# Refining a minibinder against XoxI

The target is XoxI, from Nocardiaceae.

Target sequence: MSVKMTINESKRYSVSAEQIWKLCGAPGEIENWLPAVEKSWMEGDVRYAELAGGAGQARERVTEHDDAGHYYVYDYLDGPLVLKSFSSRFAVVPTADGGSEILWTAEFAADDESEGTELAGAVTGMYQGGLENIADVLGSVQS

Starting binder sequence: MERIIEMIEELIEELMEKIDDEEREELEEIIRDFFERAEKKGFFSGPGTRRFLWRLLFALQAFFARIRRR

All structures and outcomes here are computed predictions, untested by experiment.

## Round 1: p.Ala59Tyr

Ala59, on the binder's third helix, only grazes target residues Ala52 and Gly53. With tyrosine in its place, the design is predicted to bind more weakly, so the starting sequence remains the template, the best design so far. The variant cannot be placed reliably on the target, leaving its contacts unknown. Possibly a large ring has too little room beside this target loop.

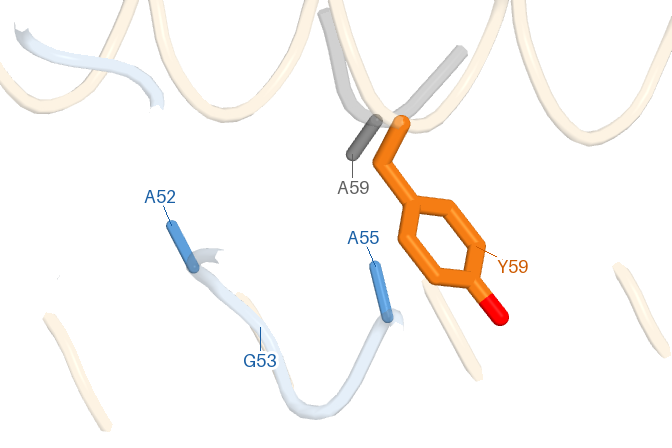
Close-up of p.Ala59Tyr, with the old side chain in gray, the new one in orange, and target Ala52, Gly53 and Ala55 in blue. In every panel, a dashed line is a polar contact in that particular model; the text goes by what most predictions agree on, which may be fewer bonds.

## Round 2: p.Phe58Ile

On the same binder helix, Phe58 rests against a nonpolar patch formed by target Ala36, Leu51 and Met126. Isoleucine comes out behind in the prediction and is dropped. No dependable bound structure emerges. Isoleucine is also hydrophobic, so the loss suggests that this patch needs the reach and broad face of the ring.

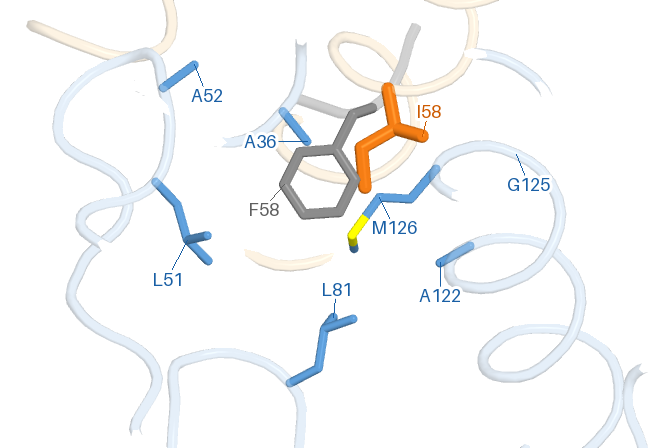
Binder p.Phe58Ile among target residues including Ala36, Leu51 and Met126.

## Round 3: p.Ala62Val

One helical turn along, binder Ala62 makes only glancing contact with target Ala55, Leu81 and Ala122. Valine is predicted to stabilize the complex, and this design becomes the template. Val62 sits against target Ala55 and Leu81, while binder Trp54 gains contact with target Gly125 and a hydrogen bond to Glu132. The added methyl groups probably fill nonpolar space that alanine leaves open.

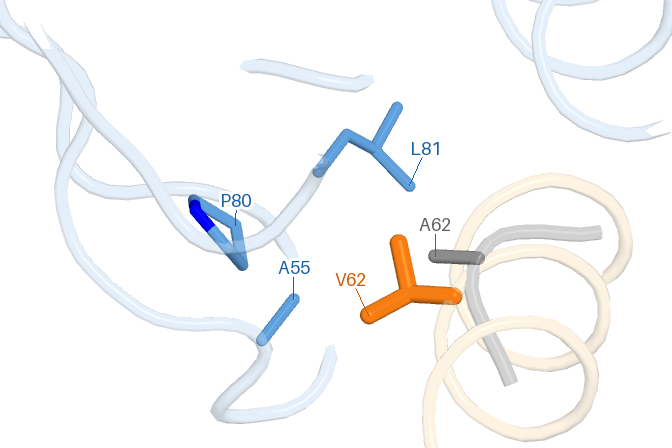
Binder p.Ala62Val beside target Ala55, Pro80 and Leu81.

## Round 4: p.Gln61Ser

Gln61, on the binder's third helix, touches target Ala122 and hydrogen-bonds to the backbone of Gly121. Serine leaves predicted binding essentially unchanged, and the template keeps glutamine. Ser61 retains the Ala122 contact without the hydrogen bond, and binder Trp54 loses its contacts with target Gly125 and Glu132. These lost interactions apparently contribute little on balance.

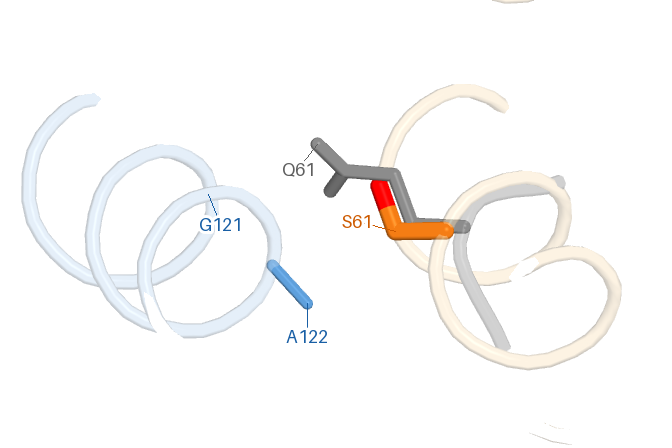
Binder p.Gln61Ser with target Gly121 and Ala122.

## Round 5: p.Phe34Tyr + p.Gln61Asn

Phe34, on the binder's second helix, lies against target Gly53, while binder Gln61 meets target Gly121 and Ala122. The paired substitutions are predicted to be damaging, and neither is kept. Tyr34 adds a hydrogen bond to the Gly53 backbone, but Asn61 lacks the one to Gly121. Binder Trp54 loses target Gly125 and Glu132, and binder Arg55 loses its salt bridge to target Glu38. These losses may outweigh the new bond, though this round cannot separate the two substitutions.

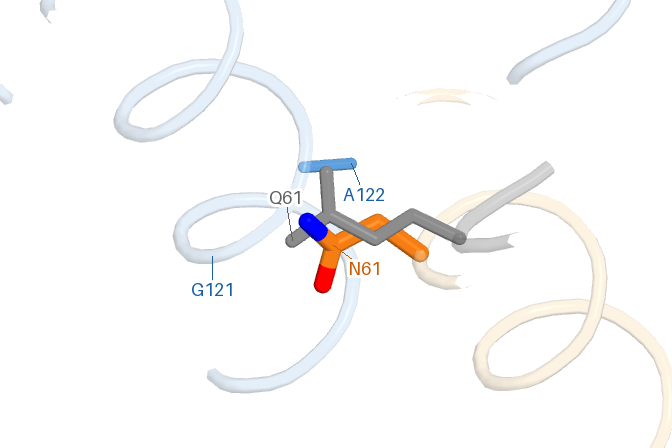
Binder p.Gln61Asn with target Gly121 and Ala122.

## Round 6: p.Arg68Phe

Near the end of the binder's third helix, Arg68 hydrogen-bonds to target Ser114 and lies along Glu118, forming a salt bridge with it. The phenylalanine variant is predicted to bind far more weakly and is discarded. Its position on the target is uncertain. A nonpolar ring can replace neither polar interaction, which likely makes it a poor partner for this acidic surface.

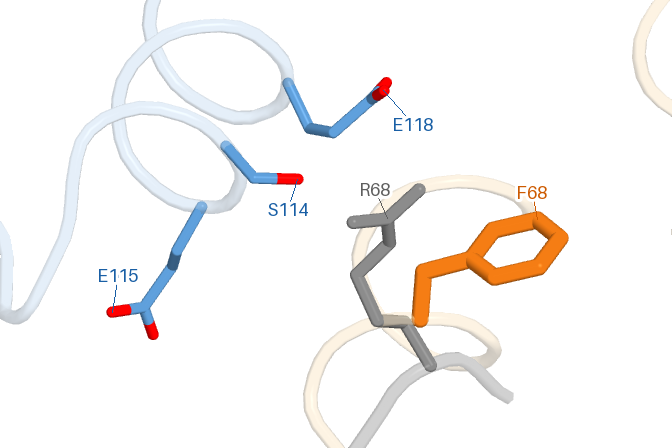
Binder p.Arg68Phe near target Ser114, Glu115 and Glu118.

## Round 7: p.Phe34Tyr

Binder Phe34, which contacts target Gly53, now becomes tyrosine on its own. The design comes out far behind in the prediction, so the template stands. Tyr34 still touches Gly53, but binder Arg37 and Arg55 lose their salt bridges to target Glu38, and binder Trp54 loses its hydrogen bond to target Glu132. The hydroxyl may shift how the binder sits. The backbone hydrogen bond seen in round 5 is absent, perhaps one reason this setback is larger.

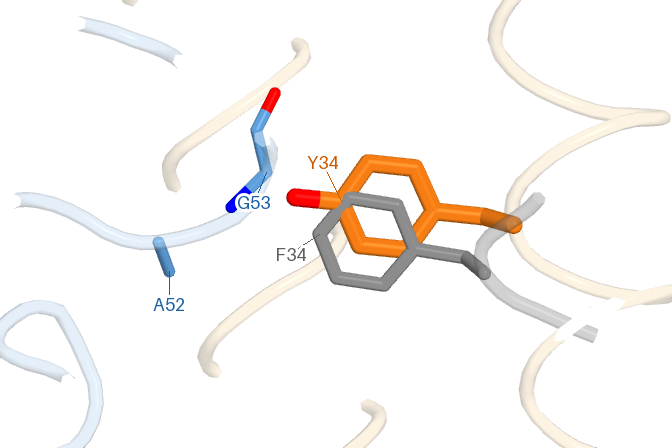
Binder p.Phe34Tyr beside target Ala52 and Gly53.

## Round 8: p.Arg68Glu

This substitution reverses the charge of binder Arg68, the partner of target Ser114 and Glu118. It is predicted to destabilize the complex and is not adopted. Glu68 puts its negative charge near Glu118, and binder Trp54 loses its hydrogen bond to target Glu132. Repulsion may contribute, but neutral phenylalanine fares worse still, so the shared problem is probably the loss of arginine's interactions.

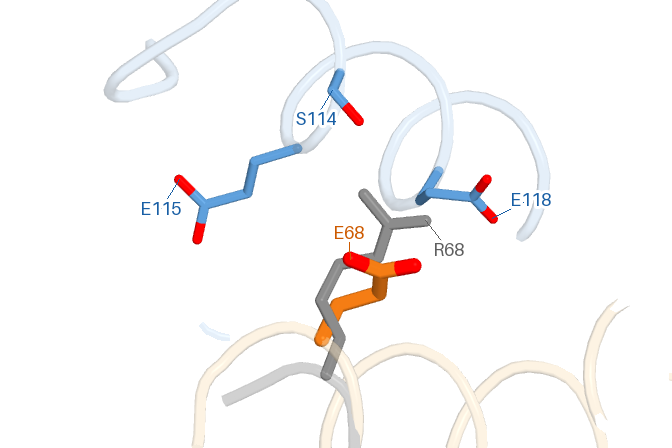
Binder p.Arg68Glu near target Ser114, Glu115 and Glu118.

## Round 9: p.Arg69Tyr

The next binder residue, Arg69, leans on target Val82 and forms a salt bridge with Glu115. With tyrosine, the design is predicted to bind more weakly, and arginine stays. Tyr69 touches Glu115 but offers it no opposite charge, and the Val82 contact disappears. Arginine seems to suit this mixed surface by combining a nonpolar stem with a charged tip.

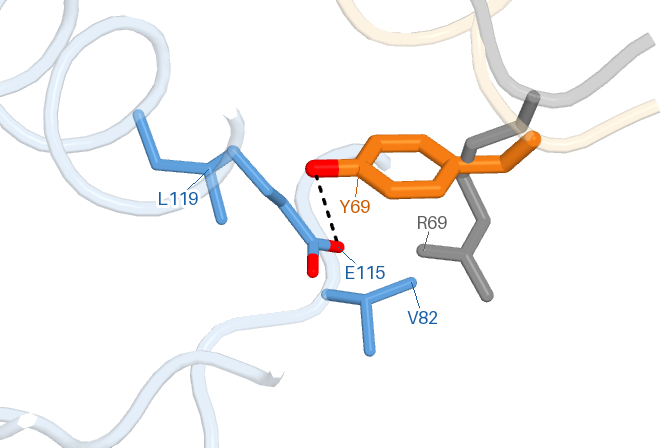
Binder p.Arg69Tyr with target Val82, Glu115 and Leu119.

## Round 10: p.Arg37Lys + p.Phe58Gln

Arg37, on the binder's second helix, forms a salt bridge with target Glu38, and binder Phe58 covers target Ala36, Leu51 and Met126. Together the substitutions are predicted to be severely damaging, and both are dropped. The modelled complex is too uncertain to show contacts. A polar amide on the nonpolar patch is a plausible cause, consistent with round 2, but the lysine could also contribute.

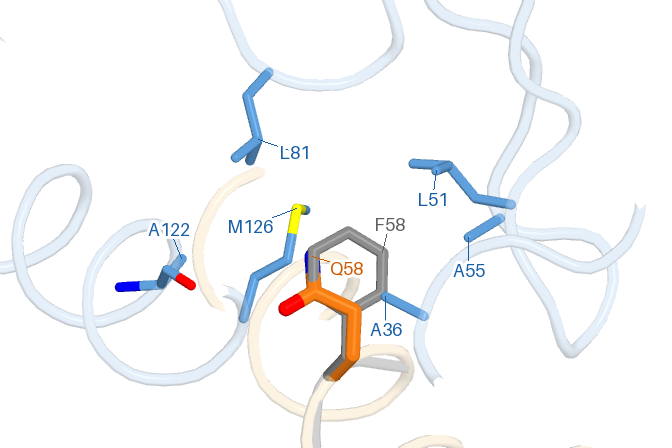
Binder p.Phe58Gln among target residues including Ala36, Leu51, Leu81 and Met126.

## Round 11: p.Met7Glu + p.Arg55Ile

Met7, on the binder's first helix, just brushes target Gln128. Arg55, on its third, touches target Pro35, Glu38 and Ala52, with a hydrogen bond to the Pro35 backbone and a salt bridge to Glu38. This pair falls far behind in the prediction, leaving the template unchanged. No trustworthy arrangement is found. Isoleucine cannot make arginine's polar bonds, which may explain the result, although its effect is not isolated from that of Glu7.

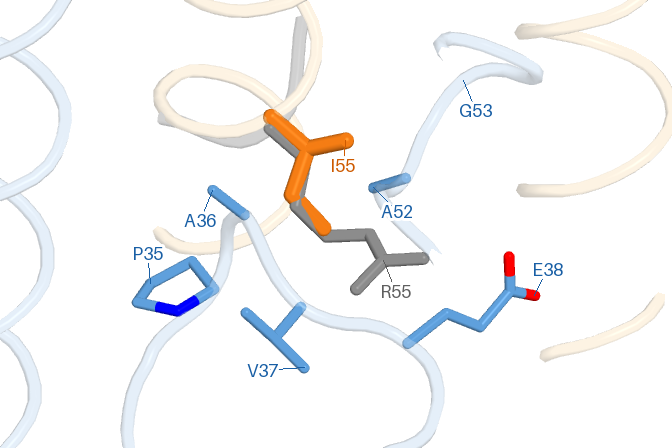
Binder p.Arg55Ile facing target residues including Pro35, Glu38 and Ala52.

## Round 12: p.Leu56Met

Leu56 sits on the binder's third helix without any lasting contact with the target. Methionine is predicted to be advantageous and joins Val62 in the template. Met56 makes no consistent target contact either, so the contacts do not explain the gain. An effect on packing within the binder is one possibility.

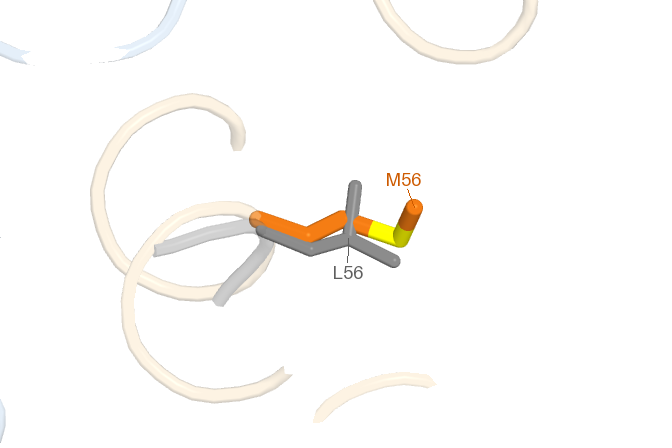
Binder p.Leu56Met, with no target residue near enough to be drawn.

## Round 13: p.Arg55Phe

In the new template, binder Arg55 touches target Pro35 and Ala52, hydrogen-bonds to the Pro35 backbone and pairs with Glu38. Phenylalanine is predicted to destabilize the complex greatly and is rejected. The variant has no reliable bound position. Together with round 11, this single substitution suggests that hydrophobic bulk cannot stand in for arginine's charge and hydrogen bonding here.

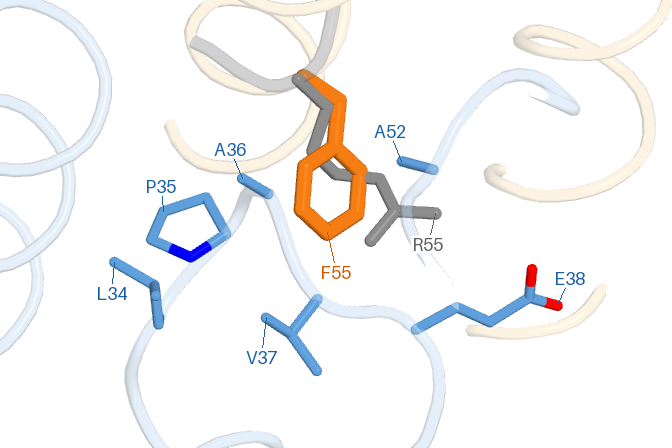
Binder p.Arg55Phe facing target residues including Pro35, Glu38 and Ala52.

## Round 14: p.Phe64Leu

Phe64, on the binder's third helix, rests against target Glu118. Leucine comes out behind in the prediction, so phenylalanine remains. Leu64 still touches Glu118, and binder Lys18 gains a salt bridge to that residue. Farther away, binder Pro47 loses target Asp136, and binder Trp54 loses target Gly125 and Glu132. The smaller side chain may let the helix settle differently, loosening its other end.

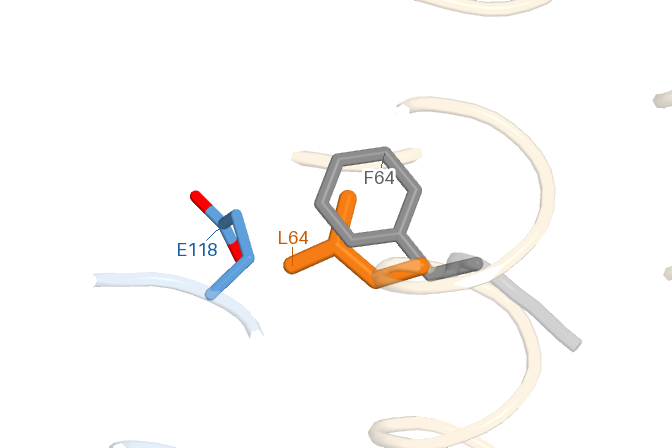
Binder p.Phe64Leu beside target Glu118.

## Round 15: p.Ala65Ile

Binder Ala65, also on the third helix, scarcely reaches target Leu81 and Leu119. Isoleucine is predicted to be tolerated without clear benefit and is not carried forward. Ile65 contacts target Leu81, Glu118 and Leu119. Binder Arg66 gains a hydrogen bond to the backbone of target Ala55, while binder Arg68 loses its bond to target Ser114. The gains and the loss may roughly cancel.

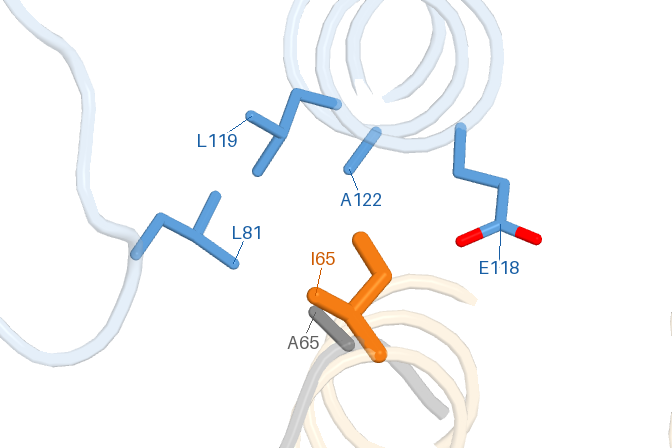
Binder p.Ala65Ile with target Leu81, Glu118, Leu119 and Ala122.

## Round 16: p.Arg3Gly

Arg3, near the start of the binder's first helix, has no persistent target contact in the template. The glycine variant comes out about level in the prediction, and the template keeps arginine. Gly3 has no regular partner on the target either, suggesting that this side chain matters little to the interface.

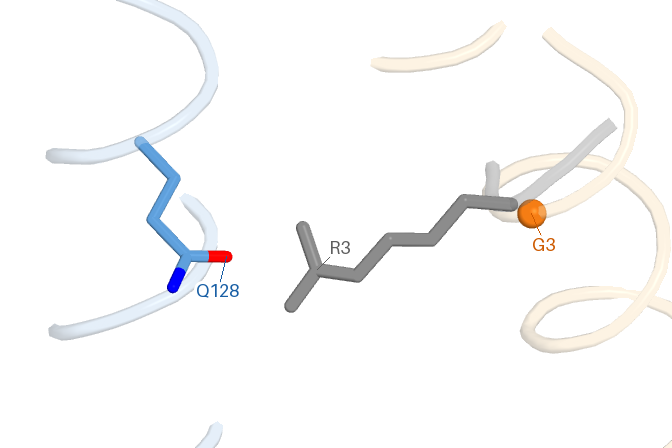
Binder p.Arg3Gly with target Gln128.

## Round 17: p.Arg37Glu + p.Gly46Glu

Binder Arg37 forms a salt bridge with target Glu38, whereas Gly46, early in the binder's third helix, has no stable target contact. With both glutamates, the design is predicted to bind far more tightly and becomes the template. Neither new residue consistently touches the target, so that salt bridge is gone, but binder Phe58 now also reaches target Leu81.

These contacts do not readily explain so large a gain. Replacing a flexible glycine might steady the helix, or the altered charges might help seat the binder. Neither substitution is tried alone, so the credit belongs to the pair.

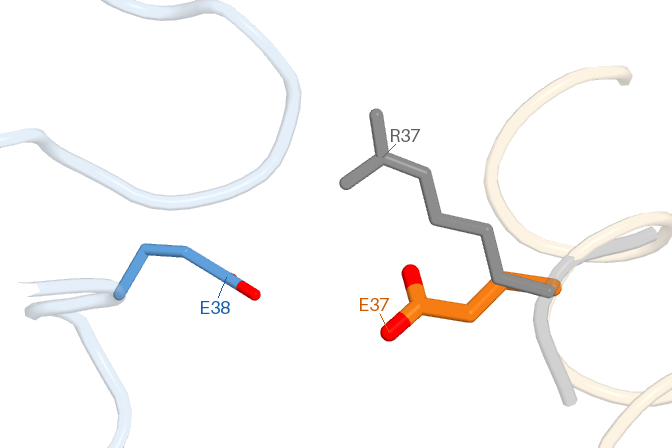
Binder p.Arg37Glu with target Glu38.

## The resulting design

The best design overall carries p.Arg37Glu + p.Gly46Glu + p.Leu56Met + p.Ala62Val. It is predicted to bind far more tightly than the starting design, and its interface is modelled with confidence.

Final binder sequence: MERIIEMIEELIEELMEKIDDEEREELEEIIRDFFEEAEKKGFFSEPGTRRFLWRMLFALQVFFARIRRR

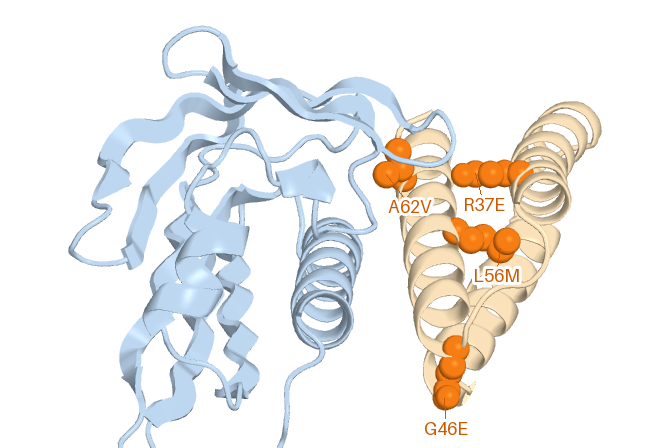
The whole final complex, with the target in pale blue, the binder in pale orange and side chains that differ from the start as orange spheres.

## What XoxI wants from a binder

The predictions favor an interface carried by the binder's third helix, with a nonpolar center. Binder position 58 does best with phenylalanine, which spans target Ala36, Leu51, Leu81 and Met126. Position 62 prefers valine to alanine against target Ala55, Pro80 and Leu81. Binder Trp54 lies across target Pro35, Gly125, Gln128 and Gly129 and hydrogen-bonds to Glu132, though no substitution tests its importance.

Around this center, the predictions favor arginines facing acidic residues: binder Arg55 with target Glu38, binder Arg68 with target Glu118, and binder Arg69 with target Asp111 and Glu115. Binder Arg50, never varied, pairs with target Asp136. Not every salt bridge is needed, since the favored pair of glutamates at binder positions 37 and 46 removes one. That pair and binder Met56 suggest that residues without steady target contacts are also worth varying.

The predictions argue against aromatic replacements for binder Arg55, Arg68 or Arg69, a negative charge at position 68, and tyrosine at 34 or 59 beside the target's Ala52–Gly53 loop. They also favor keeping the rings of binder Phe58 and Phe64 over smaller branched side chains.